Substitutions in an antibody modelled against a short-chain dehydrogenase

The target is a short-chain dehydrogenase from Hypocreales, possibly just one domain of it: MPGISPIVLILGAGPKVGLPTAKAFASRGYKVAVAARSLNEADSTDSQLNIKSDFANPDDVVNAFVKVKRELGIPSVVIYNGMS

The starting antibody Fv, numbered sequentially along each chain, is: VH: EVQLVESGGGLVQPGGSLRLSCAASGFTFDIYESHWVRQAPGKGLEWVASITTYPILPSYADSVKGRFTISADTSKNTAYLQMNSLRAEDTAVYYCARTEYDSDGKPLGGLQYWGQGTLVTVSS VL: DIQMTQSPSSLSASVGDRVTITCRASQSIGSDLAWYQQKPGKAPKLLIYSASSLQSGVPSRFSGSRSGTDFTLTISSLQPEDFATYYCQQYELFPYTFGQGTKVEIK

All structures and binding effects described here were predicted by computer, and none was measured.

The first mutant was L:E92R, in CDR-L3 (H: and L: mark the antibody's heavy and light chains, and residues without a prefix are the target's). The glutamate formed a salt bridge with R70, on a target helix. The result was a large predicted loss, and the antibody could no longer be placed reliably on the target. Reversing the charge probably turned attraction to R70 into repulsion, so the starting design remained the parent.

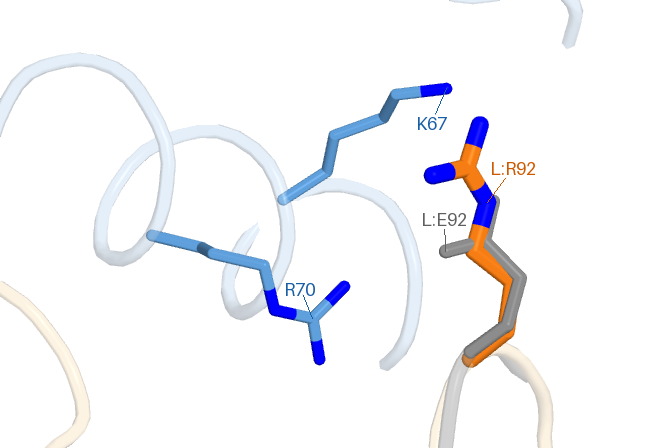
L:E92R laid onto the parent's pose, with the old side chain in gray, the new one in orange, and target K67 and R70 in blue. Only one of the repeated predictions is pictured each time, with dashes for its possible hydrogen bonds; the text follows the consensus of the predictions, so the two can differ.

H:L57A shortened a CDR-H2 leucine that lay against V62 and F65. This mutant scored below the parent. Alanine still reached V62 but not F65, and elsewhere H:Y54 lost its backbone hydrogen bond to K69 while L:E92 gained a salt bridge with K67. A methyl group is probably too small to cover this hydrophobic patch.

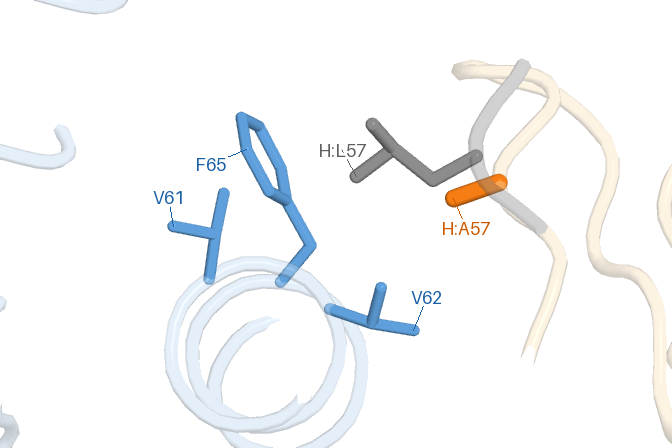
H:L57A with target V61, V62 and F65.

In CDR-H3, H:Y101W enlarged a tyrosine that rested against K69. It scored level with the parent and was not kept. The tryptophan made no lasting target contact. H:Y54 traded its hydrogen bond to K69 for contact with I74, and L:Y96 gained a hydrogen bond to R70, so the gains and losses may have cancelled.

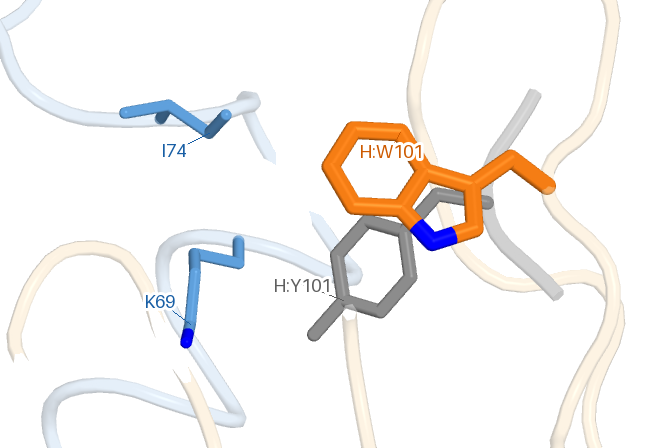
H:Y101W with target K69 and I74.

H:I31V/H:K106N changed two residues near the end of the target helix. The CDR-H1 isoleucine touched I74, and the CDR-H3 lysine lay along L72 and G73. The pair was expected to hurt badly, and it gave no dependable binding geometry. Both new side chains are shorter and may have fallen short of the target, but their effects could not be separated.

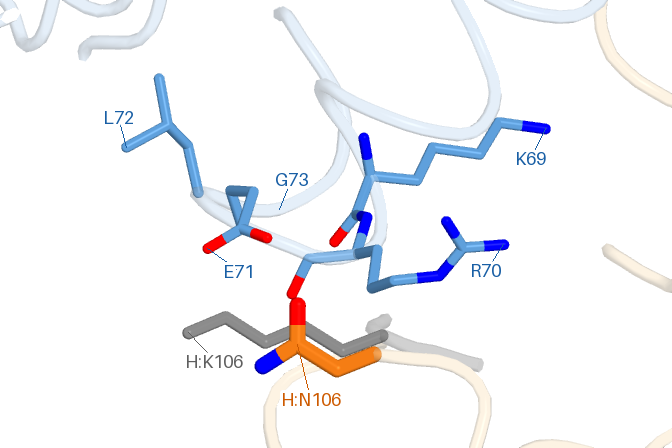
H:K106N laid onto the parent's pose, with target K69, R70, E71, L72 and G73.

H:P55I/L:D32Y replaced a CDR-H2 proline that sat against F65 and a CDR-L1 aspartate that formed a salt bridge with R70. It scored far below the parent, with its position on the target uncertain. Tyrosine cannot supply the negative charge that suited R70, and removing proline may have loosened CDR-H2. Either could account for the loss.

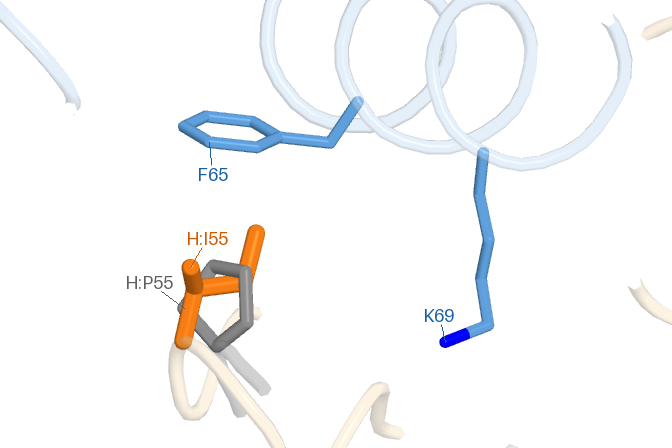
H:P55I with target F65 and K69.

H:L57A/H:K106D combined the earlier shortening of the leucine on V62 and F65 with a charge reversal at the lysine beside L72 and G73. A large loss was predicted, and no trustworthy complex emerged. Since H:L57A alone had cost less, the aspartate probably added to the damage, perhaps by putting a short, acidic side chain near E71.

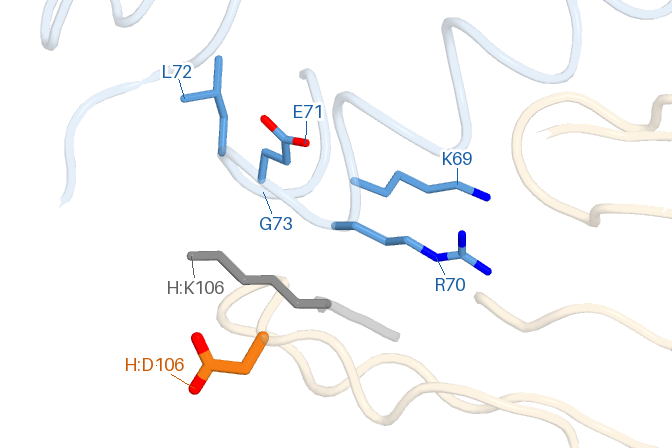
H:K106D with target K69, R70, E71, L72 and G73.

Next came H:I31V/H:S59R, at the isoleucine touching I74 and a CDR-H2 serine hydrogen-bonded to D59. The mutant fell far below the parent and had no reliable placement. Arginine might have paired with D59, but could be too bulky for a site that held serine. H:I31V had also been part of an earlier large loss, so the valine was a suspect too.

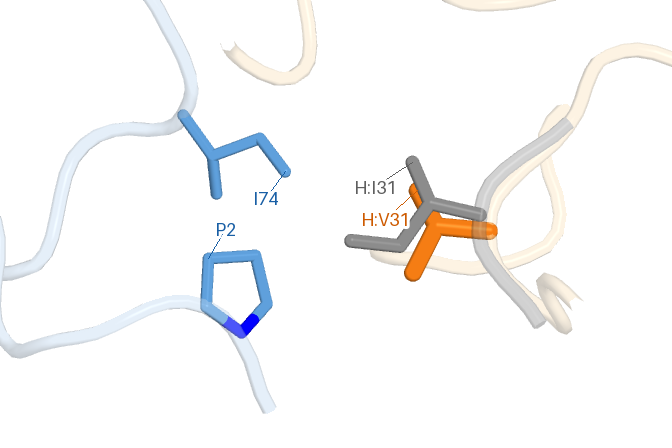
H:I31V laid onto the parent's pose, with target P2 and I74.

H:P55I/H:K106R revisited the proline on F65 and the lysine along L72 and G73. This too was expected to hurt severely, and the model could not settle on how it bound. Arginine preserves the charge, which casts some suspicion on the loss of proline, although its broader tip might also have fitted poorly.

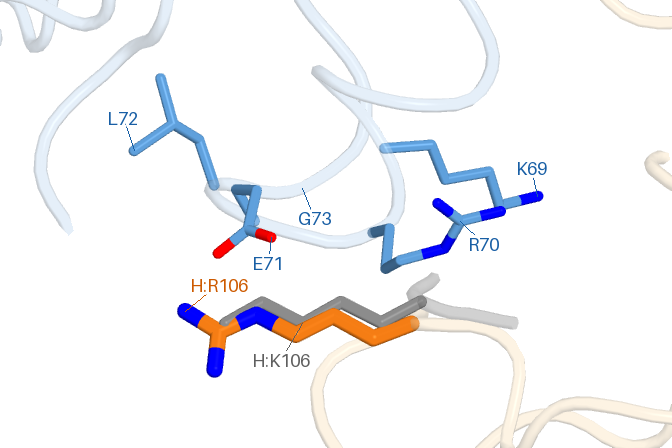
H:K106R with target K69, R70, E71, L72 and G73.

L:G30Y/L:L93R changed a CDR-L1 glycine with no stable target contact and a CDR-L3 leucine that touched N63. The pair brought a predicted gain and became the parent. L:Y30 reached a new partner, hydrogen-bonding to E41, and L:F94 picked up contact with D59. L:R93 stayed against N63, though its positive charge lay close to that of K67. The added hydrogen bond is a plausible reason for the gain, but neither substitution was tried alone.

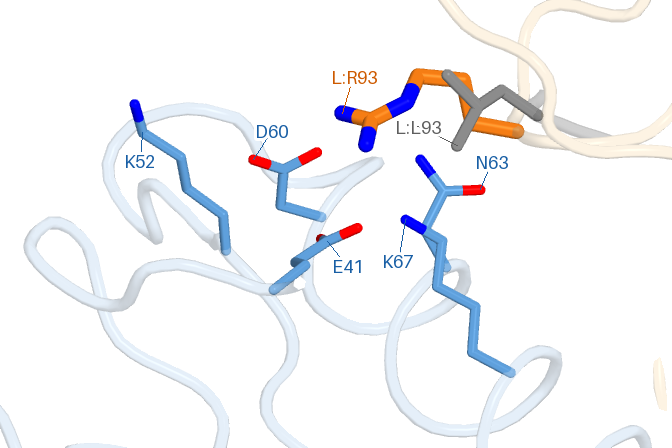
L:L93R with target E41, K52, D60, N63 and K67.

On this new parent, H:L57Y/L:Y91R replaced the leucine on V62 and F65 and a CDR-L3 tyrosine that lay against R70 and hydrogen-bonded to it through the backbone. The predicted loss was large, with no convincing arrangement of the complex. A positive charge beside R70 may have repelled it, as suspected for L:E92R, and the bigger ring at H:57 may have crowded the hydrophobic patch.

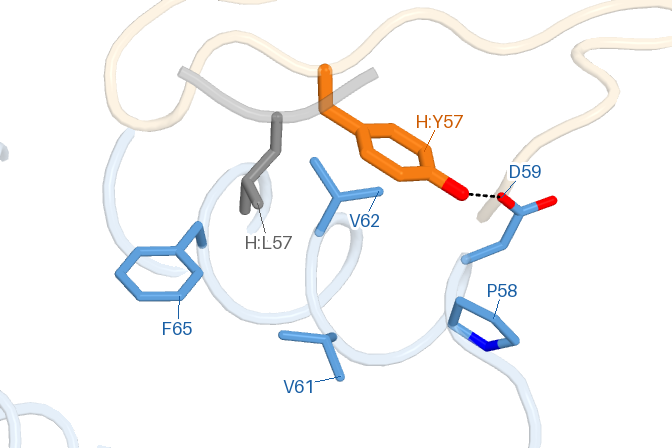
H:L57Y with target P58, D59, V61, V62 and F65.

H:E33S/L:Y91L altered a CDR-H1 glutamate that only grazed V66, along with the same tyrosine at R70. It scored below the parent, and the antibody was modelled in a different pose. The serine had no persistent contact, while the leucine merely brushed N57 and D59. The aromatic ring may help hold the light chain on R70, though losing the glutamate could also have driven the shift.

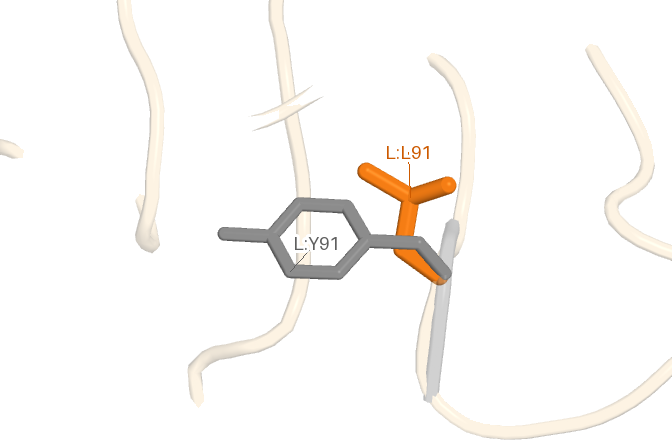
L:Y91L, with the parent laid onto the new pose and no target residue near enough to draw.

H:T53L/H:Y54L put leucines at neighboring CDR-H2 positions. In the parent, the threonine made a backbone hydrogen bond to K69, and the tyrosine was only in glancing contact with that lysine. The change was expected to hurt. H:L53 had no regular contact, and the backbone hydrogen bond now came from H:L54. That small exchange does not readily explain the loss.

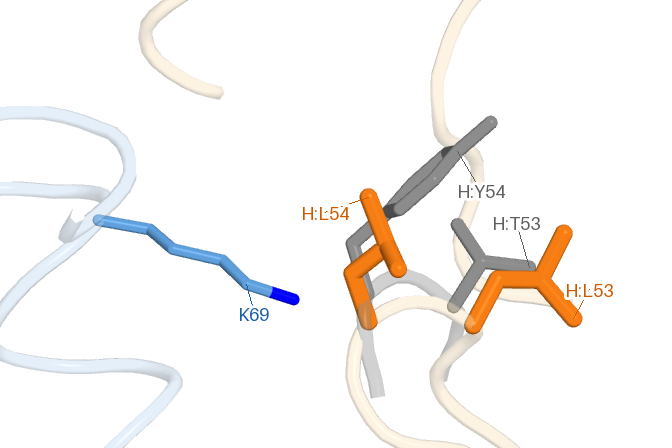
H:T53L/H:Y54L with target K69.

L:R93K swapped one basic residue for another where the arginine touched N63 and sat near K67. Predicted binding was essentially unchanged, and the parent kept its arginine. Lysine held the N63 contact without the close approach to K67, and H:E33 settled against V66. With leucine, arginine and lysine all able to reach N63, this position appeared fairly tolerant.

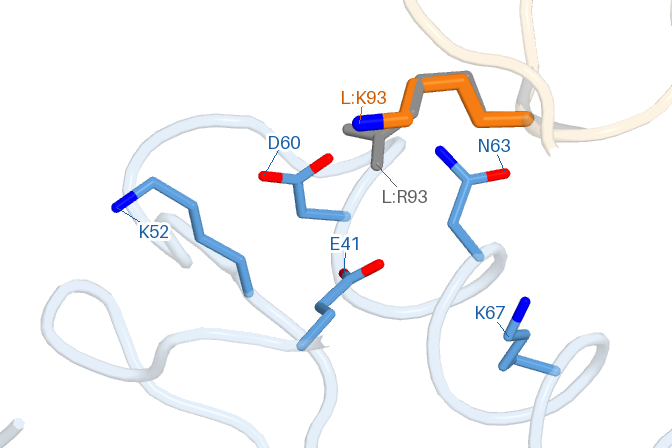
L:R93K with target E41, K52, D60, N63 and K67.

H:T52I/H:Y54E changed a CDR-H2 threonine that skimmed V62, V66 and K69, together with the tyrosine at the edge of K69. It scored above the parent and took its place. H:I52 made firmer contact with V62 and V66, as might be expected of a hydrocarbon side chain facing valines. H:E54 made a backbone hydrogen bond to K69, but so had leucine in a mutant that scored lower, so that bond alone seems insufficient. Better hydrophobic packing or a negative charge near K69 could have helped, although the glutamate formed no salt bridge.

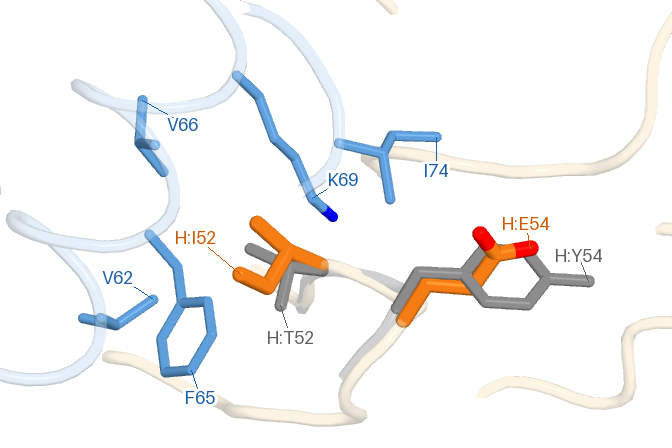
H:T52I/H:Y54E with target V62, F65, V66, K69 and I74.

H:P55D placed an aspartate where proline met F65. On its own it produced a large predicted loss and left the binding mode unresolved. A carboxylate is a poor partner for a phenyl ring. Both mutants carrying hydrophobic isoleucine here had also fared badly, albeit with other substitutions, so proline's hold on the loop shape may matter as well.

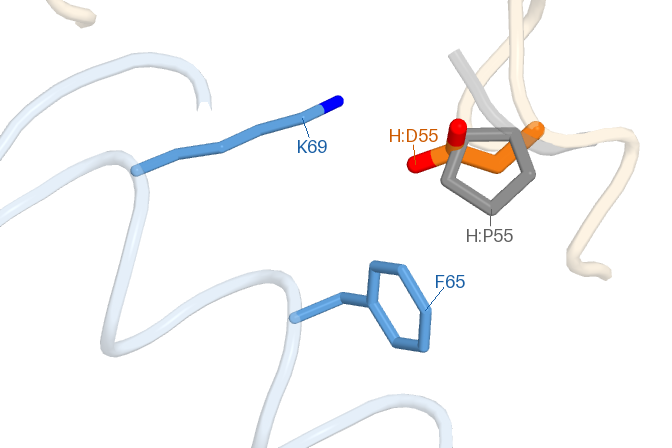
H:P55D with target F65 and K69.

H:P107L replaced a CDR-H3 proline that lay against R70 in the parent. The substitution was expected to help, and it was carried forward. Leucine nestled against both K69 and R70 and made a backbone-to-backbone hydrogen bond with K69. Nearby, H:Y101 gained contact with K69 and I74, and H:K106 with E71, while H:I52 lost V66. Unlike proline, leucine has a backbone NH to donate, which probably let the loop engage the end of the helix while its side chain covered the hydrocarbon stems of the basic residues.

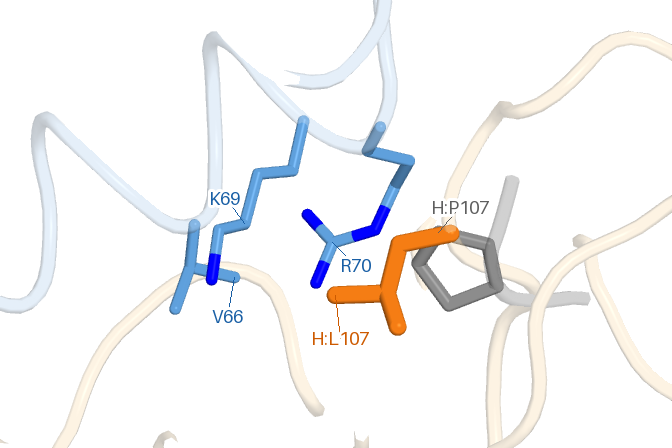
H:P107L with target V66, K69 and R70.

L:Y96F removed the hydroxyl from a CDR-L3 tyrosine in marginal contact with V66 and R70. The prediction was neutral, so the tyrosine stayed. Phenylalanine made no consistent target contact, suggesting that the hydroxyl had contributed little.

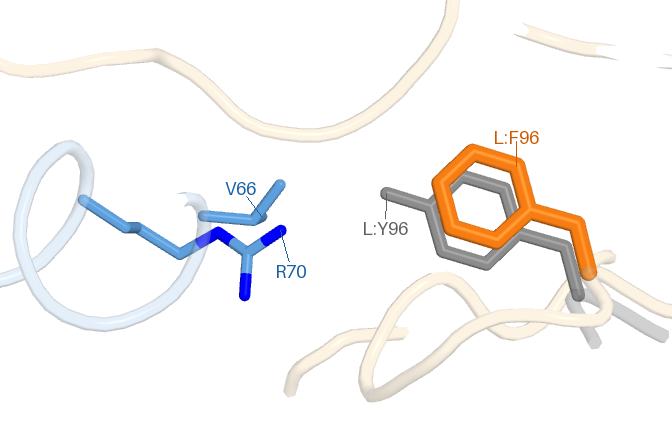
L:Y96F with target V66 and R70.

The best design overall carried H:T52I/H:Y54E/H:P107L/L:G30Y/L:L93R. It scored far above the starting antibody, and its interface was predicted with confidence.

Its sequence is: VH: EVQLVESGGGLVQPGGSLRLSCAASGFTFDIYESHWVRQAPGKGLEWVASIITEPILPSYADSVKGRFTISADTSKNTAYLQMNSLRAEDTAVYYCARTEYDSDGKLLGGLQYWGQGTLVTVSS VL: DIQMTQSPSSLSASVGDRVTITCRASQSIYSDLAWYQQKPGKAPKLLIYSASSLQSGVPSRFSGSRSGTDFTLTISSLQPEDFATYYCQQYERFPYTFGQGTKVEIK

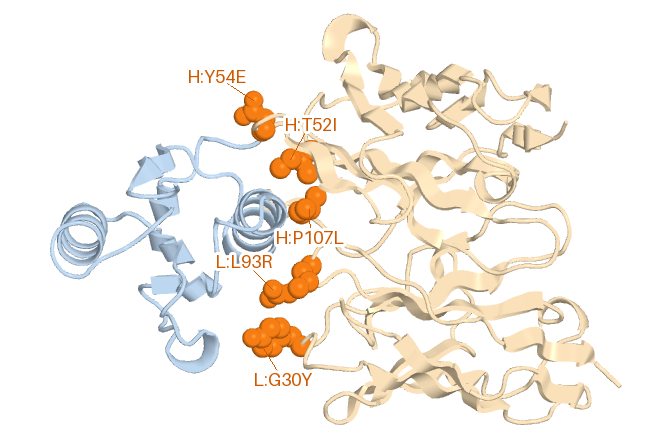
The final complex, with the target in pale blue, the antibody in pale orange and the side chains that differ from the start as orange spheres.

The predictions favor a binder that follows the target helix from D59 to L72 and matches its changing chemistry. The patch at V62 and F65 calls for nonpolar side chains: proline at H:55, leucine at H:57 and, from a paired gain, isoleucine at H:52. L:F94 covers V62 and N63, and the small, polar H:S59 hydrogen-bonds to D59. The basic stretch suits acidic and aromatic partners, with L:D32 and L:Y91 at R70 and L:E92 ending up paired with K67.

At K69 the models favor backbone hydrogen bonds, from H:E54 and H:L107, with H:Y101 alongside. Leucine in place of proline at H:107 was the one gain traceable to a single substitution. At the edges, the favored design keeps H:I31 on I74 and H:K106 on E71 and L72, and adds L:Y30 to reach E41, though none of these was tested alone. The conservative swaps at L:93, L:96 and H:101 made little predicted difference.

The clearest things to avoid are a positive charge at L:92, aspartate at H:55 and trimming H:L57 to alanine. Replacing L:D32, L:Y91, H:I31, H:T53, H:S59 or H:K106 also looks risky, but that evidence comes only from mutants with two substitutions.